The surface this binder covers is a stretch of β-strands and neighbouring loops, with exposed hydrophobic side chains beside a cluster of charged ones. It belongs to an ImmA/IrrE family metallo-endopeptidase from Peribacillus muralis. Every structure and binding outcome here comes from computation, and none has been measured.

Target sequence: MKIKTKVKRIILEYGEKDPFKLAKALGVKVEFENLGNIYGYYINLNEVPIIKINENLSHDKQVFTCCHELSHFVLHHEVNTPFLTNHTLFCEDTIEREAHSFALELLYSNKKTLSEEDLSNFGIPEQIAYSRQFIN

Starting minibinder, 77 residues: MSEKLKKVKKKVKKKYREFRKRLKKYRKRGNDDNSELRRIMRDFLRDLAEIFKEEKLPVKTADEILQGAWKKVQKEI

Predicted structure:
């Protein structure tokens, strides 16, 4: 299933476009704490999915971080296989590409276009933005 | 504190040392490759989550240990 279609389905099914509200609707806990220089991470603690977001980020960067980490929950429904760790070039690259695509699609559902100023405010790497802008 | 909790904390300390070795090697390369740093961080978090799952820790206890480990991690990054 295409990631674009999956994002649209989830938004429609749960009636939420706001990434924080969508995470809550999906049963994912979103918590804020000091993470130093890291934007955030996703972790499943004994069947409890949690997104941690750095409290020191601007709101816009927290929004994109939530979108990105939520993608790991959505696309990671059979994560209990530890052998994905030996797929650094394949799985991590594919997982991060999919996470970027998911995050951008969710952001676009809230904004029709993303300017270069928007990308800077959200903390979106230029390389990721080019893949979405190619479609525009 | 139970023998299980001592065992978990010992395993977490071992994983923290492995994390520090990888981070030190990454920094010596002088490379600001955020993908590799993110991978090092994800591997550490995955390793902790596996320990907590294998030892069947309650979520609240696991989260407390995670937060303590994270305070050490952020001093390194």
């Amino acid at each position: 299933m295409k990631i674009k279609t999956k994002v649209k389905r989830i938004i429609l099914e749960y009636g939420e476009k706001d990434p924080f509200k969508l995470a809550k609707a999906l049963g994912v806990k979103v918590e804020f704490e000091n993470l130093g220089n890291i934007y955030g991470y996703y972790i499943n603690l004994n069947e409890v999915p949690i997104i941690k977001i750095n409290e020191n980020l601007s709101h816009d960067k927290q929004v994109f971080t939530c979108c990105h980490e939520l993608s790991h929950f959505v696309l990671h429904h059979e994560v209990n296989t530890p052998f994905l760790t030996n797929h650094t070039l394949f799985c991590e690259d594919t997982i991060e590409r999919e996470a970027h695509s998911f995050a951008l699609e969710l952001l676009y559902s809230n904004k029709k276009t993303l300017s270069e100023e928007d990308l800077s405010n959200f903390g979106i790497p230029e390389q990721i933005a080019y893949s979405r802008q190619f479609i525009n | 504190m139970s023998e299980k909790l001592k065992k978990v904390k010992k395993k977490v300390k071992k994983k923290y040392r492995e994390f520090r070795k990888r981070l030190k090697k990454y920094r010596k390369r002088g490379n600001d490759d955020n993908s590799e740093l993110r991978r090092i961080m994800r591997d550490f978090l995955r390793d902790l989550a596996e320990i907590f799952k294998e030892e069947k820790l309650p979520v609240k206890t696991a989260d407390e240990i995670l937060q303590g480990a994270w305070k050490k991690v952020q001093k390194e990054i």

The binder meets the target mainly through its second and third helices. Each variant changes the binder and is compared with the baseline, the best design so far.

Problem: By your best estimate, does Q67K strengthen, weaken or preserve binding?

Solution: It strengthens predicted binding and joins the baseline. In helix 3, Gln67 only grazes target Glu33 and Lys52. Lysine settles against Glu33, and their opposite charges plausibly outweigh repulsion from Lys52. Elsewhere, binder Gln74 gains contact with target Gly36, while binder Asp63 leaves target Leu45.

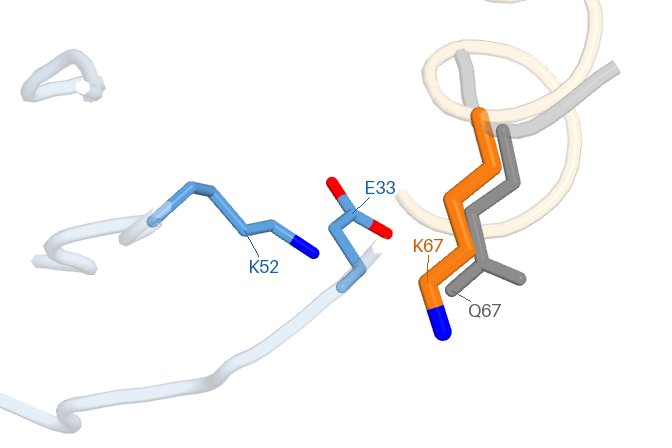
Q67K beside target Glu33 and Lys52, with the old side chain gray, the new one orange and target residues blue. Here and below, any dashes link polar atoms that lie close in one sampled model; a bond that most other predictions lack is treated as absent in the text.

Problem: Before L66F goes on an order sheet, does it hurt binding?

Solution: Yes, predicted binding suffers badly, so leucine stays. Both side chains reach from helix 3 to target Tyr41 and Ile43, and the variant even adds contacts, including a salt bridge from binder Lys67 to target Glu33. The contacts do not explain the loss, though the ring may fit less well.

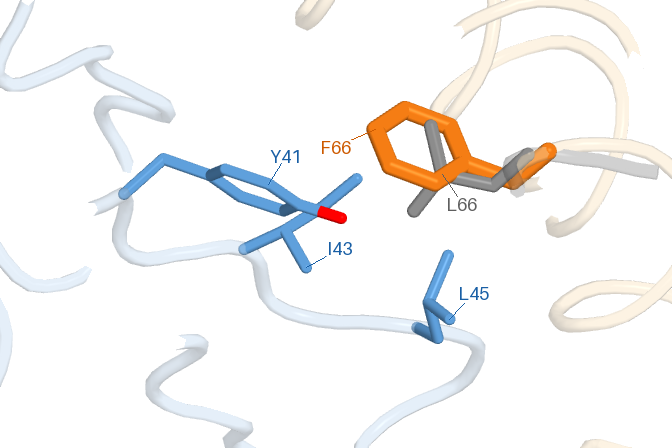
L66F with target Tyr41, Ile43 and Leu45.

Problem: Does A62K strengthen the binder's hold?

Solution: No, modelled binding weakens, and alanine is kept. Ala62 in helix 3 just brushes target Leu45. Lysine hydrogen-bonds to target Asn46, but the backbones of binder Phe52 and Lys53 lose their bonds to that residue, and binder Val59 shifts to it from target Val48. The new bond seems to displace a better arrangement.

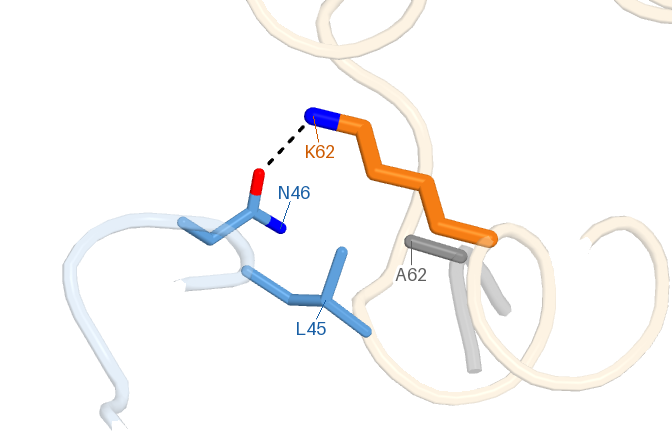
A62K with target Leu45 and Asn46.

Problem: Does R38S leave affinity intact?

Solution: Yes, predicted affinity is about the same, and the baseline stands. Arg38 in helix 2 touches target Thr88 and Cys91, hydrogen-bonds to the Thr88 backbone and forms a salt bridge with target Glu96. Serine merely rests against Thr88. New hydrogen bonds from binder Ser35 to the backbone of target Glu92 and Asp93 may compensate.

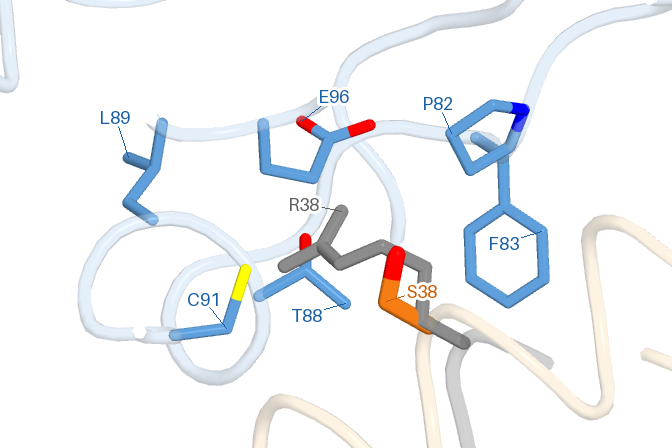
R38S with target residues including Thr88, Cys91 and Glu96.

Problem: Is the L66M variant a poorer binder than the baseline?

Solution: Yes, it is predicted to be poorer and is dropped. Methionine keeps target Ile43 but loses Tyr41, and binder Phe52 loses its backbone bond to target Asn46. Together with L66F, this suggests that leucine's shape matters beyond its hydrophobicity.

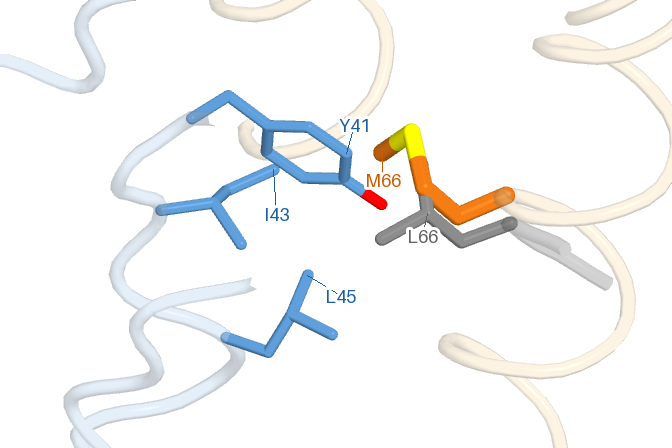
L66M with target Tyr41, Ile43 and Leu45.

Problem: Should N34A go into affinity maturation?

Solution: It is optional, since computed binding seems unaffected, and the baseline keeps asparagine. In helix 2, Asn34 hydrogen-bonds to the backbone of target His87 and touches Thr88. Alanine makes no lasting contact, so those interactions appear dispensable.

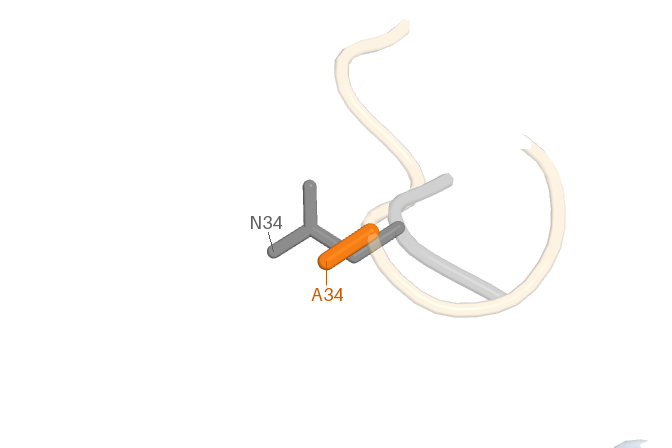
N34A, with the old binder laid onto the new pose and no target residue near enough to draw.

Problem: Would you expect L45F to strengthen, weaken or preserve binding?

Solution: It weakens predicted binding and is set aside. Binder Leu45, in helix 2, nestles against target Tyr41 and Phe83, whereas phenylalanine meets Pro82 instead. Binder Gln74 also rearranges, losing its packing against target Leu35 and Gly36. The ring may be too large for leucine's place.

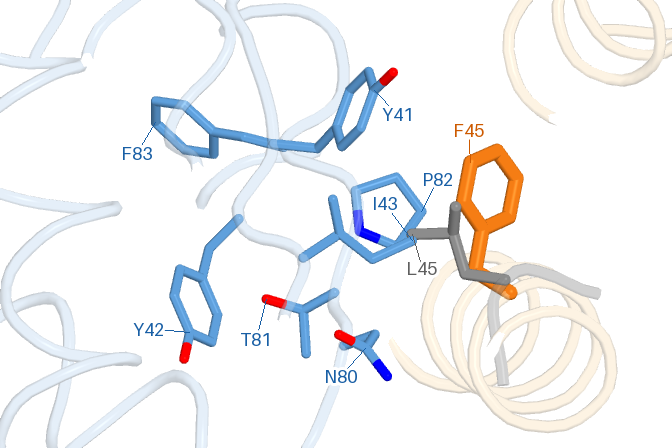
L45F with target residues including Tyr41, Pro82 and Phe83.

Problem: Does A62I hurt binding?

Solution: Yes, severely in the prediction, so alanine remains. Isoleucine presses against target Leu45, which alanine hardly reaches, while binder Lys53 loses its backbone bond to target Asn46. As with lysine, extra bulk here seems to disturb the bonding around Asn46.

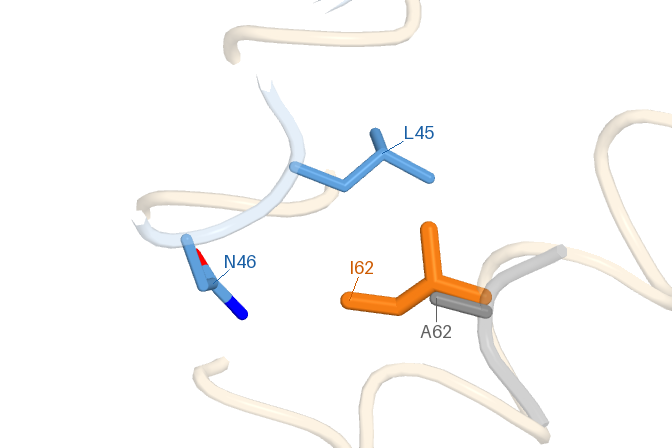
A62I with target Leu45 and Asn46.

Problem: Does K67I tighten the binder's grip?

Solution: No, predicted binding is far weaker, and lysine stays. Lys67 lies against target Glu33, but the isoleucine variant cannot be placed reliably on the target, leaving no contacts to compare. A nonpolar side chain presumably suits this charged patch poorly.

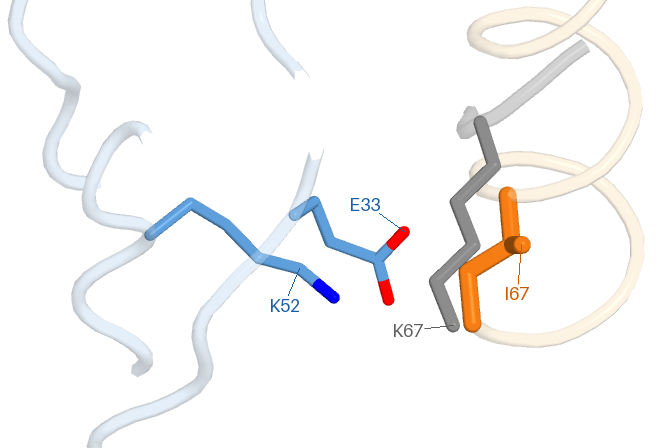
K67I with target Glu33 and Lys52.

Problem: Is affinity intact after Q74E?

Solution: Yes, computed affinity is essentially level, and the baseline is unchanged. In helix 3, Gln74 hydrogen-bonds to the backbone of target Asn34 and lies against Leu35 and Gly36. Glutamate keeps only Gly36, while binder Met41 gains target Leu84. The lost contacts may be minor, or offset by that gain.

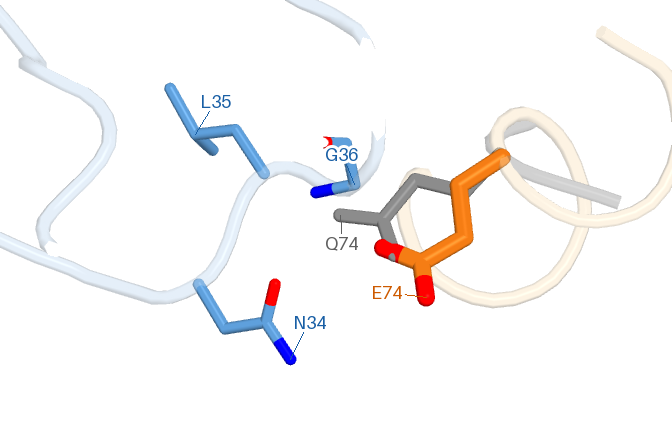
Q74E with target Asn34, Leu35 and Gly36.

Problem: Is the variant with R38A and L45H poorer than the baseline?

Solution: Yes, its modelled binding is poorer, and neither change is kept. Like serine earlier, Ala38 retains only packing with target Thr88. His45 keeps target Tyr41 and trades Phe83 for Ile43 and Thr81, bonding to the latter's backbone. Binder Phe52 and Lys53 lose their bonds to target Asn46. Since R38S is tolerated, the polar histidine is the likelier cause, but this variant cannot establish that.

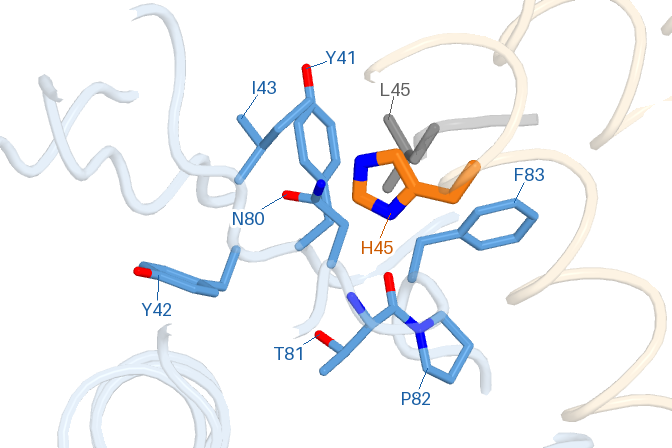
L45H with target residues including Tyr41, Ile43, Thr81 and Phe83.

Problem: Should M41Q and L66W go into affinity maturation together?

Solution: No, the pair greatly undermines predicted binding. Met41 in helix 2 contacts target Ile38 and Phe83, while glutamine touches Pro82 instead. Trp66 keeps target Tyr41 and Ile43 and adds Asn80. Binder Leu45 loses target Tyr41, and binder Phe52 and Lys53 lose their bonds to target Asn46. Lost hydrophobic contact, crowding or both could be responsible.

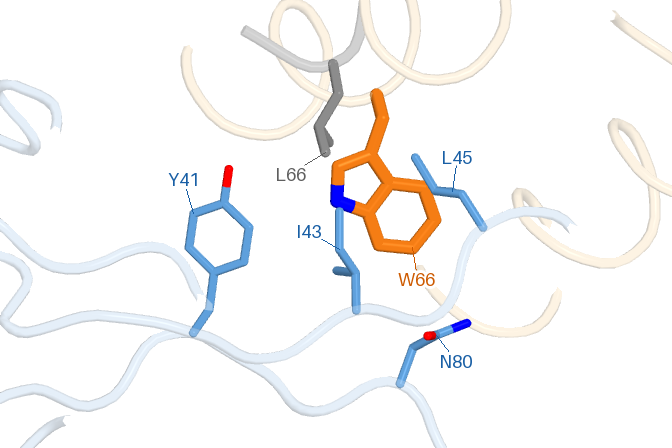
L66W with target Tyr41, Ile43, Leu45 and Asn80.

Problem: Do N34F and D63F together strengthen, weaken or preserve binding?

Solution: They weaken predicted binding sharply and are discarded. They remove the side chains that link binder Asn34 to target His87 and, in helix 3, binder Asp63 to target Lys52. No trustworthy arrangement of the complex emerges. Losing the Asp63 salt bridge is a plausible cause, but either new ring could also interfere.

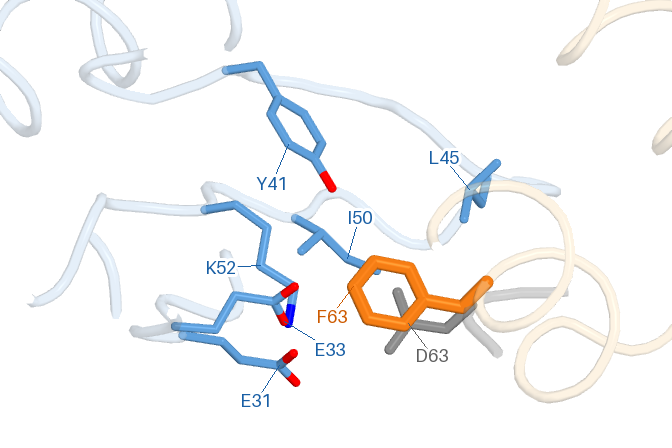
D63F with target residues including Glu31, Glu33 and Lys52.

Problem: Before ordering L45V, should we expect it to hurt binding?

Solution: Yes, modelled binding suffers, so leucine stays. Valine keeps target Phe83 but exchanges Tyr41 for Ile43, and binder Gln74 loses target Gly36. The shorter side chain apparently cannot span both aromatic rings.

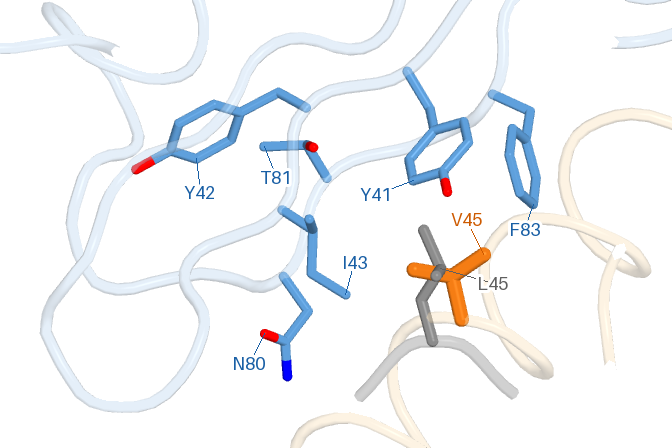
L45V with target residues including Tyr41, Ile43 and Phe83.

Problem: Do R42E and L57M strengthen the binder's hold?

Solution: No, predicted binding stays roughly where it is, and neither is adopted. In helix 2, Glu42 keeps arginine's contacts with target Thr81 and Pro82, but loses the salt bridge to Asp93 and sits near the like-charged Glu96. Binder loop residue 57 still bonds to target Asn46 through its backbone, which may explain why methionine is tolerated.

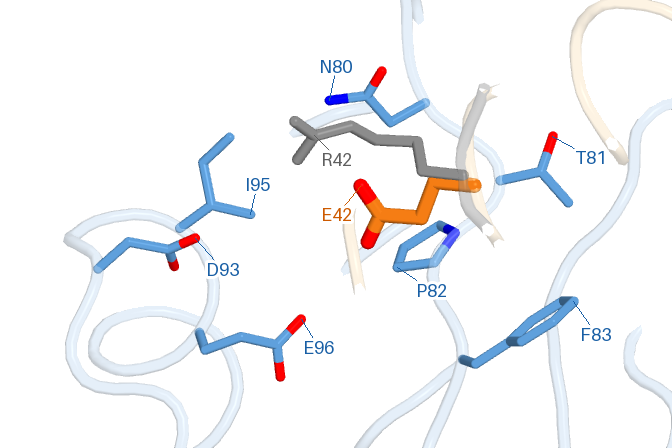
R42E with target residues including Thr81, Pro82, Asp93 and Glu96.

Problem: Does Q74V leave affinity where it is?

Solution: No, predicted affinity increases, and this variant becomes the baseline. Valine gives up the backbone bond to target Asn34 but stays against Leu35 and Gly36. Binder Asn34 gains target Leu89, and binder Met41 gains target Leu84. The neutral Q74E also gains that Leu84 contact, so a compact nonpolar group against target Leu35 may be the difference.

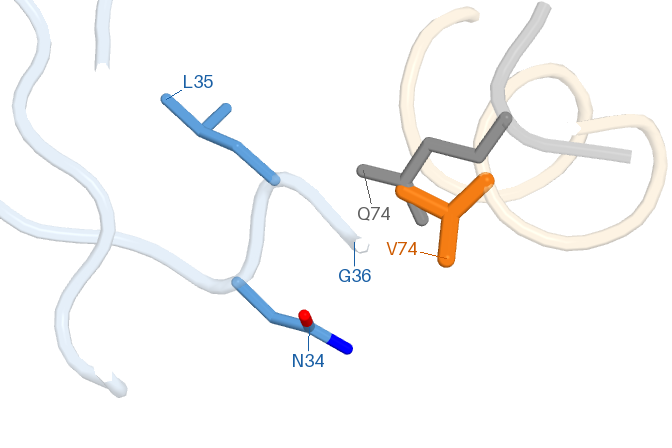
Q74V with target Asn34, Leu35 and Gly36.

Problem: Is the variant with R42Q and W70M poorer than the baseline?

Solution: No, it is predicted to bind better, and both changes are kept. Arg42 touches target Thr81 and Pro82, whereas glutamine lies along Pro82, Phe83 and Leu84 and hydrogen-bonds to the Leu84 backbone. In helix 3, Met70 keeps target Tyr41 but gives up tryptophan's contacts with Leu35 and Ile38. Binder Val74 also loses target Gly36. The closer fit to the loop may outweigh these losses, though neither change is tested alone.

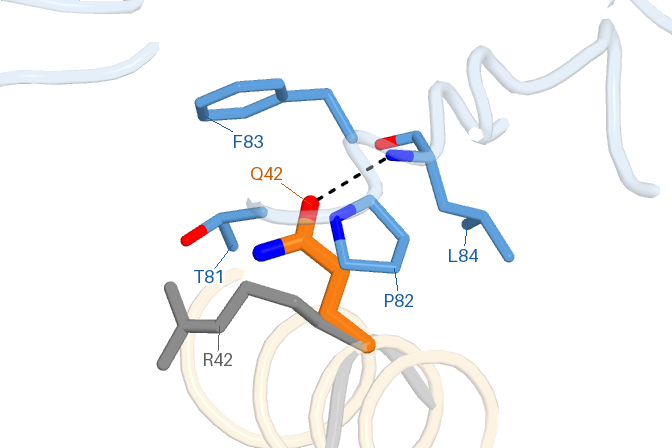
R42Q with target Thr81, Pro82, Phe83 and Leu84.

The best design carries Q67K, Q74V, R42Q and W70M. It is predicted to bind far better than the start, with a confidently modelled interface.

Final sequence: MSEKLKKVKKKVKKKYREFRKRLKKYRKRGNDDNSELRRIMQDFLRDLAEIFKEEKLPVKTADEILKGAMKKVVKEI

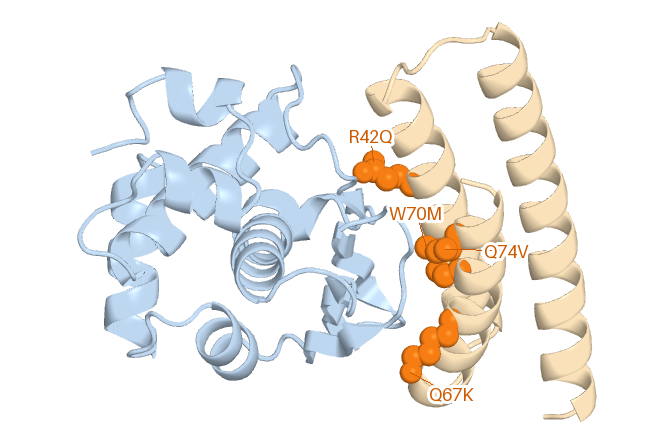
The final complex, with the target pale blue, the binder pale orange and side chains that differ from the start as orange spheres.

The predictions favor a hydrophobic centre of closely matched size. Binder Leu45 and Leu66 cover the area around target Tyr41, and every variant replacing either fares worse. Binder Met41 lies against target Ile38, and alanine at binder position 62 appears to leave room for the backbones of residues 52, 53 and 57 to bond to target Asn46.

Around that centre, they favor binder Lys67 and probably Asp63 at the charged patch, a small nonpolar Val74 against target Leu35, and Gln42 paired with Met70. Binder positions 34 and 38 tolerate smaller side chains. The changes to avoid are added bulk at 62, aromatic rings or other reshaping at 45 and 66, and hydrophobic side chains facing target Glu33 and Lys52.